The target was the bacterial flagellar secretion chaperone FliS: MLASDAYAQYNRNKILTASPAELTLMLYEGCIKFINIAIKATEDKDIQKANLNIQKAEKIIDEFRRTLDFKYPVAKDFDVVYEYVGRRLIEANISKEKEILEECATHMRTMRDAWKEVMRLAPHSDASGARRQA

The starting nanobody, numbered sequentially rather than by an antibody scheme, was: QLQLVESGGGLVQAGGSLRLSCTASGSTVVMGWFRQGPGKEREFVASIIVDLGGTYYVDSVKGRFTISRDNAKNTLYLQMNSLKSEDTAVYYCAAKAIITEEGIGHWGKGTRVTVSS

Folding the sequences together gives this model.
Amino acid sequence: MLASDAYAQYNRNKILTASPAELTLMLYEGCIKFINIAIKATEDKDIQKANLNIQKAEKIIDEFRRTLDFKYPVAKDFDVVYEYVGRRLIEANISKEKEILEECATHMRTMRDAWKEVMRLAPHSDASGARRQA
Amino acid sequence: QLQLVESGGGLVQAGGSLRLSCTASGSTVVMGWFRQGPGKEREFVASIIVDLGGTYYVDSVKGRFTISRDNAKNTLYLQMNSLKSEDTAVYYCAAKAIITEEGIGHWGKGTRVTVSS
């Protein structure tokens, strides 16, 4: 696979035709990015930027919770983490303590990495492979 | 049931501009545009991830078209500049309503764009 060819094809078709698993990974990465921007903004005492980026991360967490399929037992485990991170993000948005944001980012990186491994190990799964995780 | 309503199509001279709009009746996670020209297959044009703002374009429109979204109005836009006759097509708004939808779950009825030379 030529990296530049794969990258161009990936960008051109990724979003609207992305599998649920691919979209989930992109949203994990976006959530982590917003938390990291909020951490930096907190260090810079830029309260407005920190608030905005925390809120963006919260919206992604809310979307993850909306899409859980509780028919699968693992969904309860995921929801425990999402509920915790969501609540801590709200707390960080009030207190402006960057340590809370760092904890949230660590949890989300753990979830993102687990998701990446599921995607790597199941290349022969159809798009329904996401149901086993959520 | 998610509904997508396009507007803004019309007749424009080559080199001109148009802005397409698509209003969604409910929540979306990804929105975008496809188009189908005379005698051609439907092709991807542009997309945006609603919560991330990440945008993607087919190569033939890069630098000329800009996709954007007004979150308060739940409205997707496609600003089309430097229009060419090859941009003549019916433009369809498309969306995924939730992360778990397989493929593209929702389509508008389309809006016609005709670029005259």

All structures and binding effects described here were predicted by computation, not measured in a laboratory.

The first design carried E101A, in the binder's CDR3 loop, and was predicted to bind far more weakly than the start. Glu101 had only grazed the target's Pro20, and the alanine variant could not be placed reliably on FliS. So slight a contact did not explain so large a loss.

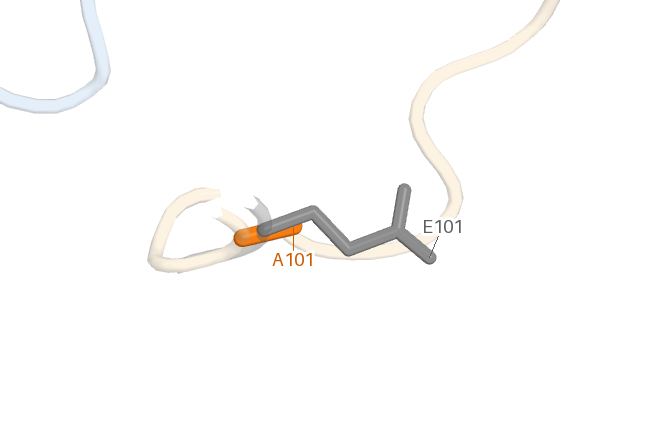
E101A, with no target residue near enough to draw; close-ups show the old side chain in gray, the new in orange and target residues in blue. Here and below, any dashes link polar atoms that lie close in one sampled model; the description keeps to bonds found in a majority of the models.

With I49L, in CDR2, predicted affinity decreased. Ile49 had packed against the target's Ile15 and Met26, whereas leucine gave no dependable model of the complex. Both side chains are hydrophobic and equal in size, so the position of the branch probably mattered.

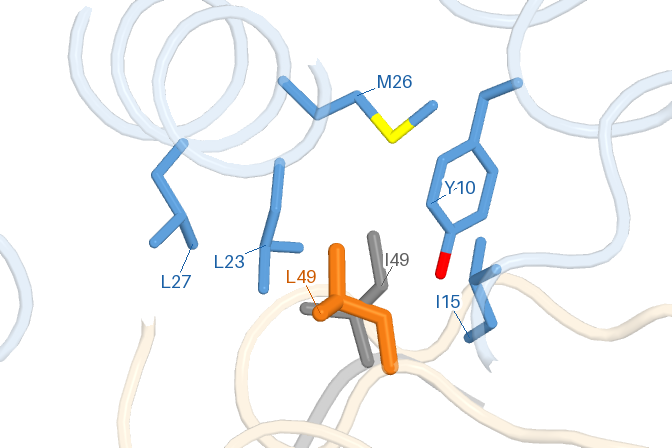
I49L among the target's Tyr10, Ile15, Leu23, Met26 and Leu27.

T100R, in CDR3, made predicted binding stronger, and this design became the parent for subsequent substitutions. Threonine had merely brushed the target's Pro20 and Thr67. Arg100 hydrogen-bonded to Thr67 through its own backbone, while its side chain reached the backbone of that same residue. A long, flexible hydrogen-bond donor may suit this spot at the end of a target helix, where backbone carbonyls are often available.

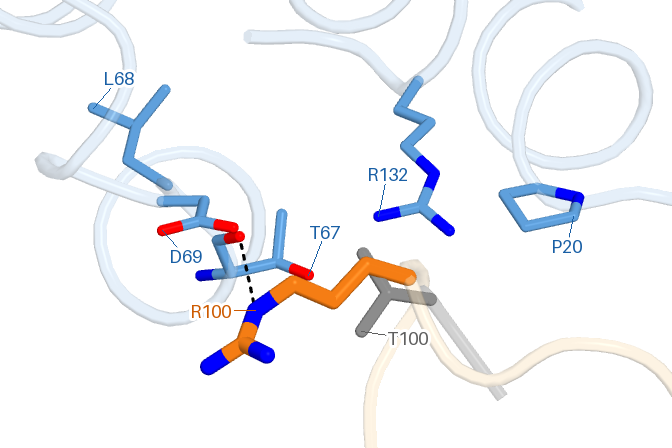
T100R with the target's Pro20, Thr67, Leu68, Asp69 and Arg132.

The neighboring substitution I99V was inferior to that parent by the score. Ile99 had lain against the target's Pro20, Leu23, Leu27, Glu63, Phe64 and Thr67. Valine, one carbon shorter, no longer reached Leu27 or Phe64, and the backbone of the binder's Arg100 lost its hydrogen bond to Thr67. Filling this largely hydrophobic pocket apparently helped to seat the loop.

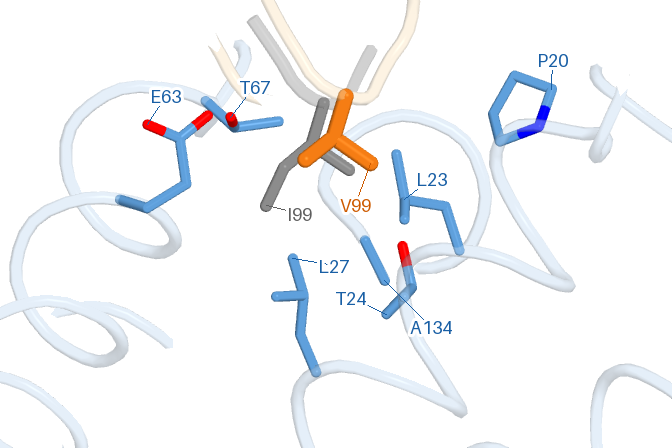
I99V near the target's Pro20, Leu23, Leu27, Glu63 and Thr67.

Predicted binding was weaker with A95S, at the base of CDR3. Ala95 had made only marginal contact with the target's Leu16, and the serine design had no trustworthy placement. A hydroxyl may have been unwelcome in nonpolar surroundings, though the contacts offered little evidence.

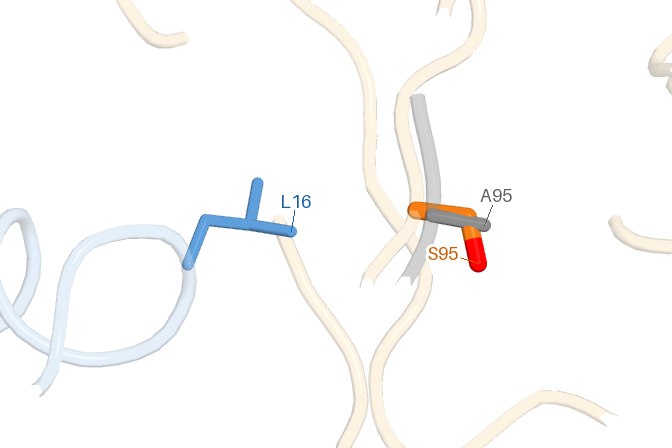
A95S beside the target's Leu16.

One position along, K96V caused a large decrease in predicted affinity. Lys96 had donated a hydrogen bond to the backbone of the target's Ala18, and with valine no convincing complex emerged. A short, nonpolar side chain cannot make that bond, which suggested that the lysine served as an anchor.

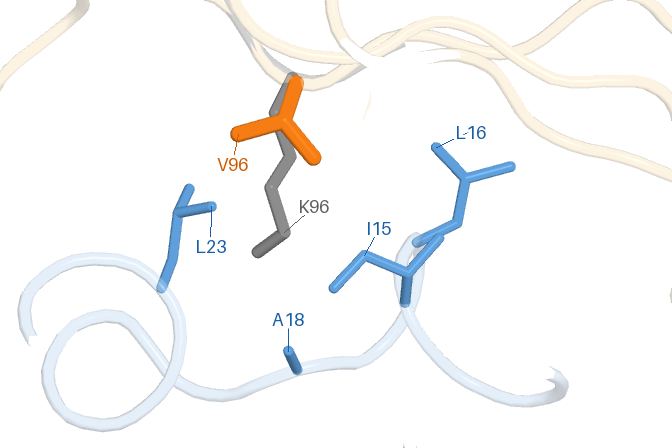
K96V, laid onto the parent's pose, with the target's Ile15, Leu16, Ala18 and Leu23.

The G32I design, altered just after CDR1, was predicted to bind much more weakly. Gly32 had scarcely touched the target's Leu16, and the variant's position on FliS was uncertain. A branched side chain where there had been none may have crowded Leu16 or the binder's own loops.

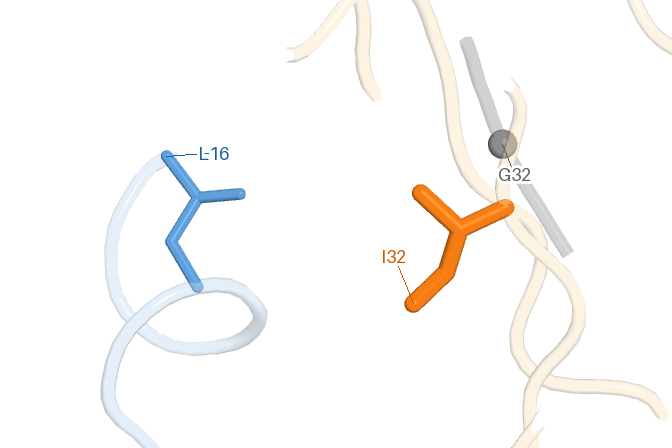
G32I beside the target's Leu16.

With A97G, in CDR3, predicted affinity decreased. The backbone of Ala97 had hydrogen-bonded to the target's Arg66, whereas Gly97 only skimmed the target's Glu63 and the binder sat in a different pose. Glycine retains the backbone groups needed for that bond, so its extra flexibility was a plausible cause.

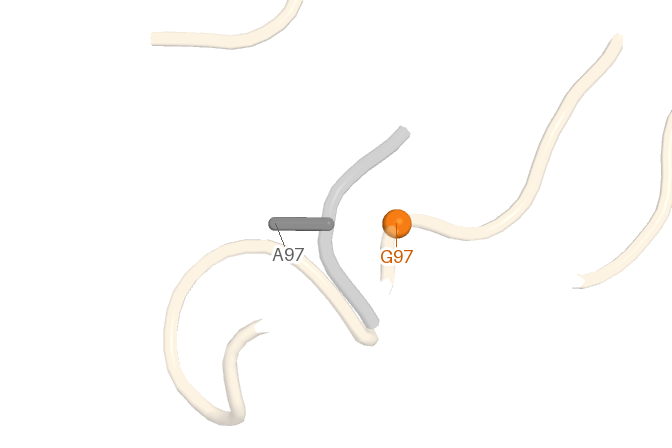
A97G, with no target residue close enough to be drawn.

R100N, in the same loop, was predicted to bind more weakly than the parent. Asn100 still rested against the target's Thr67, but the hydrogen bonds of Arg100 were gone. Polarity alone seemed insufficient here, perhaps because asparagine lacks arginine's reach.

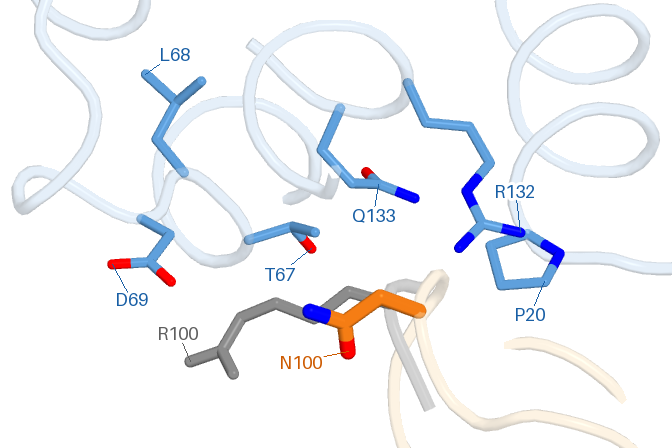
R100N near the target's Pro20, Thr67, Leu68, Asp69 and Arg132.

Predicted affinity increased with I104Y, late in CDR3, and it joined T100R in the parent. Ile104 had packed against the target's Leu16 and Thr17, while tyrosine kept only Thr17. Elsewhere, the binder's Ile49 gained contact with the target's Leu23, and its Leu52 with Met26. Meanwhile, the binder's Val30 and Phe34 let go of the target's Leu16, and its Phe44 of Asn13. The benefit may therefore have come from a shift in packing toward the helix bearing Leu23 and Met26.

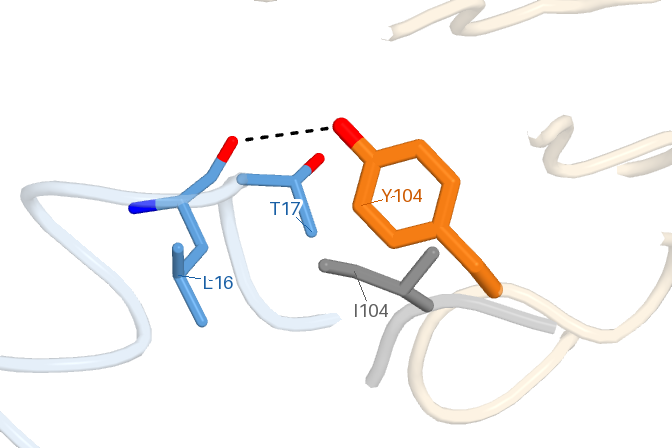
I104Y with the target's Leu16 and Thr17.

At the same position, Y104R was far inferior to the new parent by the score. Tyr104 had leaned on the target's Thr17, but arginine left no reliable pose. Since isoleucine and tyrosine were both accommodated, the site appeared to prefer a bulky, uncharged side chain.

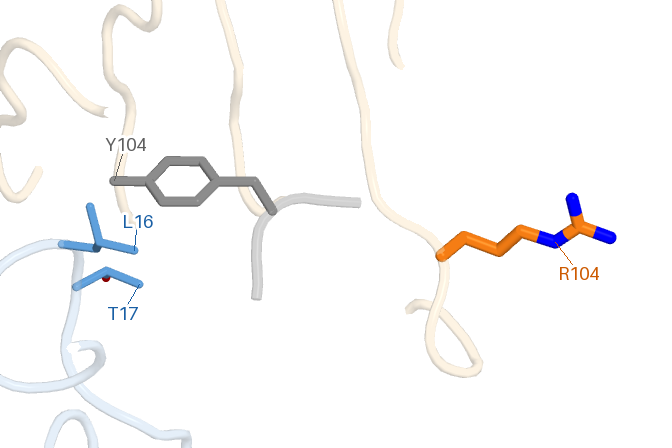
Y104R, laid onto the parent's pose, with the target's Leu16 and Thr17.

I98G, in the middle of CDR3, gave weaker predicted binding. Ile98 had only brushed the target's Arg66 and Thr67, and glycine touched Glu63 and Arg66 just as lightly. However, the hydrogen bond from the binder's Arg100 backbone to Thr67 disappeared. Isoleucine probably contributed by holding the loop in shape for its neighbors.

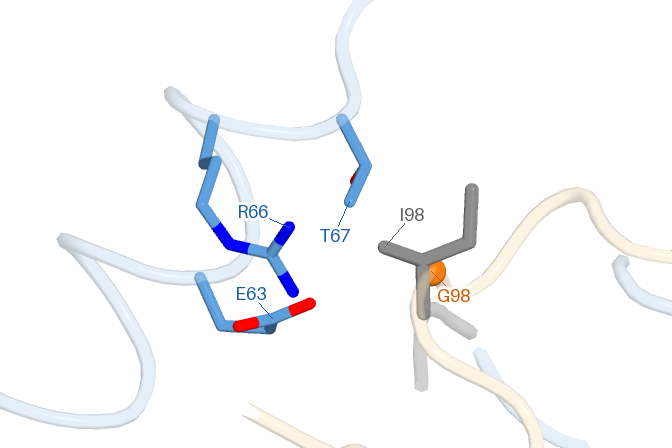
I98G near the target's Glu63, Arg66 and Thr67.

In CDR1, V29F decreased predicted affinity sharply. Val29 had packed against the target's Glu63, and the phenylalanine design could not be positioned with confidence. The aromatic ring was likely too large for the space beside that helix.

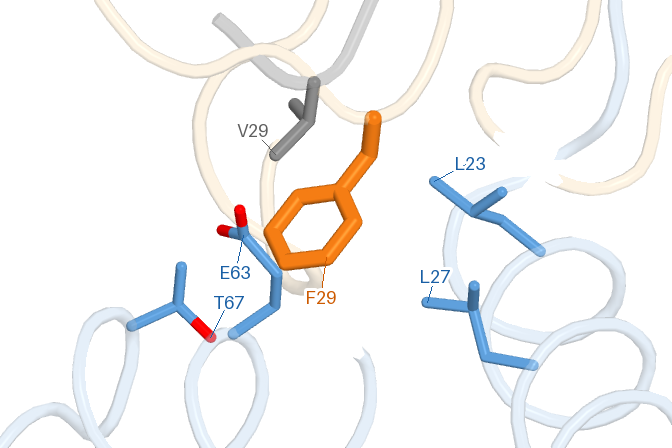
V29F with the target's Leu23, Leu27, Glu63 and Thr67.

Back in CDR3, the I99S design was predicted to bind far more weakly. In this parent, Ile99 had nestled among the target's Leu23, Thr24, Leu27, Glu63, Phe64 and Thr67, whereas serine yielded no credible complex. Together with the valine result, this suggested that shortening the side chain was costly, and making it both small and polar much more so.

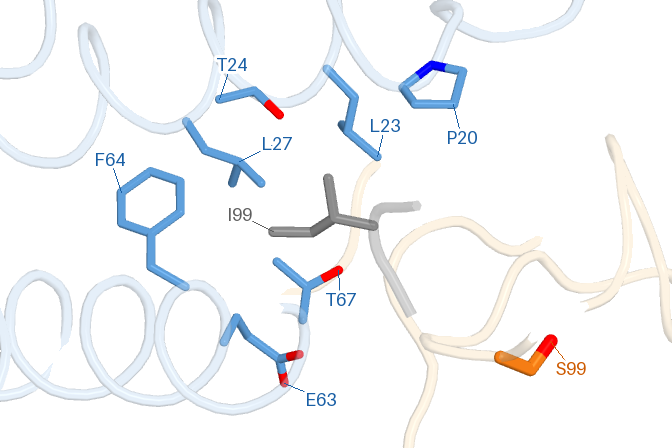
I99S, laid onto the parent's pose, among the target's Leu23, Thr24, Leu27, Glu63, Phe64 and Thr67.

Predicted binding was much weaker with I49P, in CDR2. Ile49 had contacted the target's Leu23 and Met26, and no settled pose was found with proline. Proline restricts the backbone and removes its amide hydrogen, so it may have distorted the strand as well as losing the fit that even leucine seemed unable to reproduce.

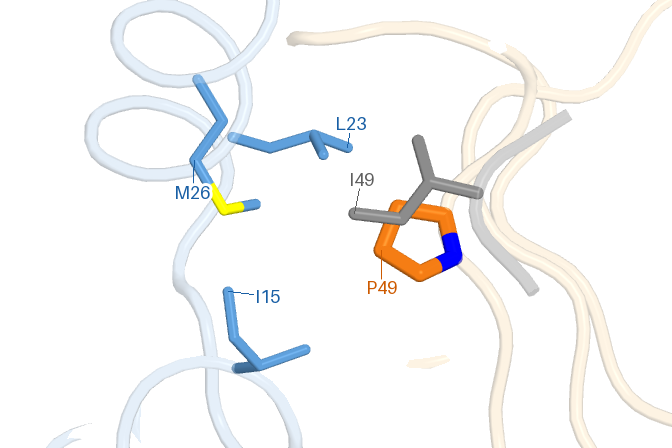
I49P near the target's Ile15, Leu23 and Met26.

V30R, in CDR1, was far inferior by the score. Val30 had sat against the target's Leu23, and the arginine design lacked a dependable placement. A long, charged side chain was presumably hard to bury against that nonpolar surface.

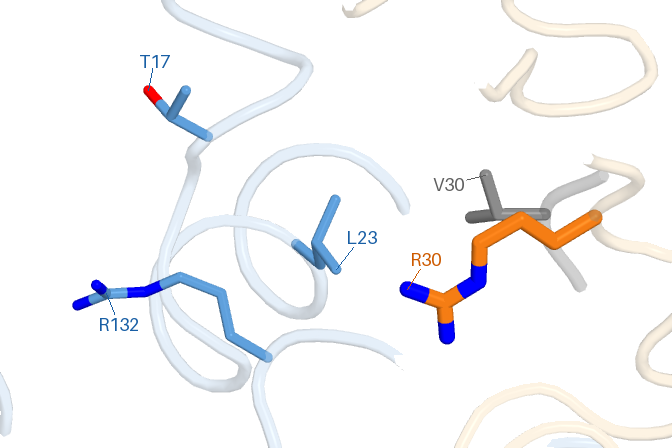
V30R with the target's Thr17, Leu23 and Arg132.

K96R, in CDR3, left predicted affinity about unchanged, and the parent kept its lysine. Arginine preserved the hydrogen bond to the backbone of the target's Ala18 but lost lysine's packing against Leu23, while the binder's Asp51 gained contact with the target's Lys59. Set beside the valine result, this pointed to a need for a long hydrogen-bond donor.

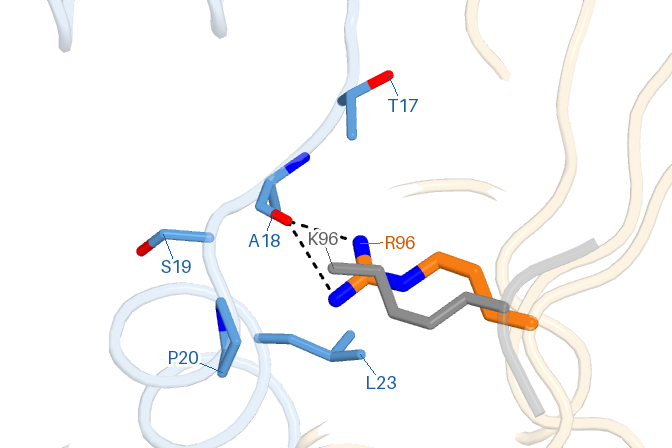
K96R near the target's Thr17, Ala18, Ser19, Pro20 and Leu23.

The S47R design, altered just before CDR2, was predicted to bind more tightly, and the substitution was kept. Ser47 had made no steady contact with FliS, and Arg47 only grazed the target's Thr17 and Met26. The binder's Asp51 gained packing against the target's Lys59, but that had also happened with K96R without a net benefit, so the contacts did not fully explain the gain.

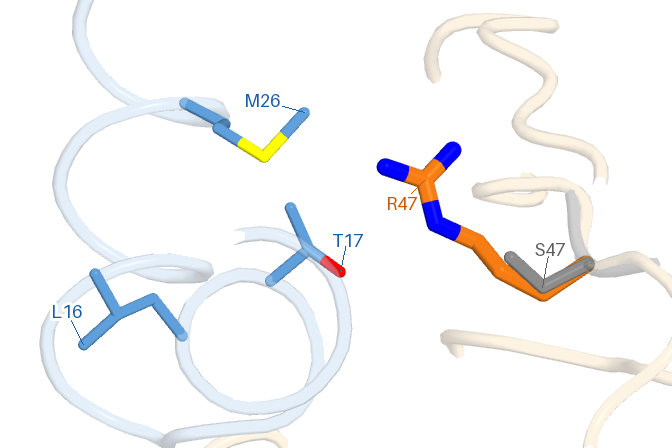
S47R with the target's Leu16, Thr17 and Met26.

The best design overall, S47R/T100R/I104Y, was predicted to bind far more tightly than the start, with moderate confidence in its modelled interface. Its sequence was: QLQLVESGGGLVQAGGSLRLSCTASGSTVVMGWFRQGPGKEREFVARIIVDLGGTYYVDSVKGRFTISRDNAKNTLYLQMNSLKSEDTAVYYCAAKAIIREEGYGHWGKGTRVTVSS

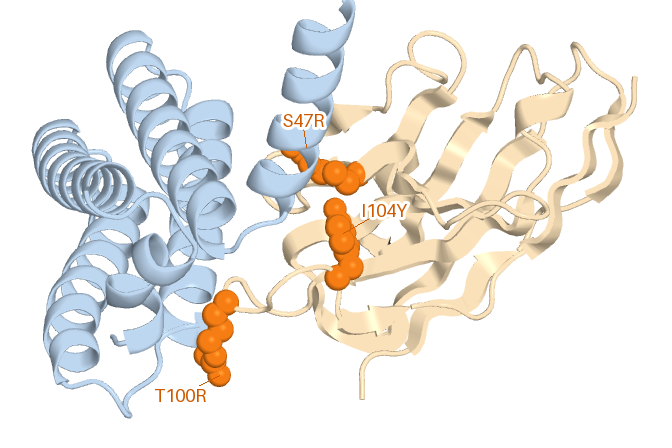
The whole final complex, with the target in pale blue, the binder in pale orange and the S47R/T100R/I104Y side chains as orange spheres.

Taken together, the predictions favored a binder that covered the hydrophobic helical surface of FliS with closely fitting aliphatic side chains. The binder's Ile99 filled the pocket around the target's Leu23, Leu27 and Phe64, while its Ile49, Val30 and Val29 met the target's Met26, Leu23 and Glu63, respectively. In the final model, the binder's Leu52 extended this packing to the target's Gly30 and Phe34, its Asp51 formed a salt bridge with Lys59 despite lying near the like-charged Glu63, and its Glu102 rested on Pro20, although none of these three binder positions was varied.

Around that core, the predictions favored long donors reaching the target's backbone: lysine or arginine at binder position 96 for Ala18, and arginine at 100 for Thr67. They also preferred tyrosine at 104 and arginine at 47, and favored keeping the binder's Ala95, Ala97, Ile98 and Glu101, which may have supported the shape of CDR3. They disfavored added bulk at 29 or 32, arginine at 30 or 104, shorter side chains at 96, 99 or 100, leucine or proline at 49, and glycine at 97 or 98.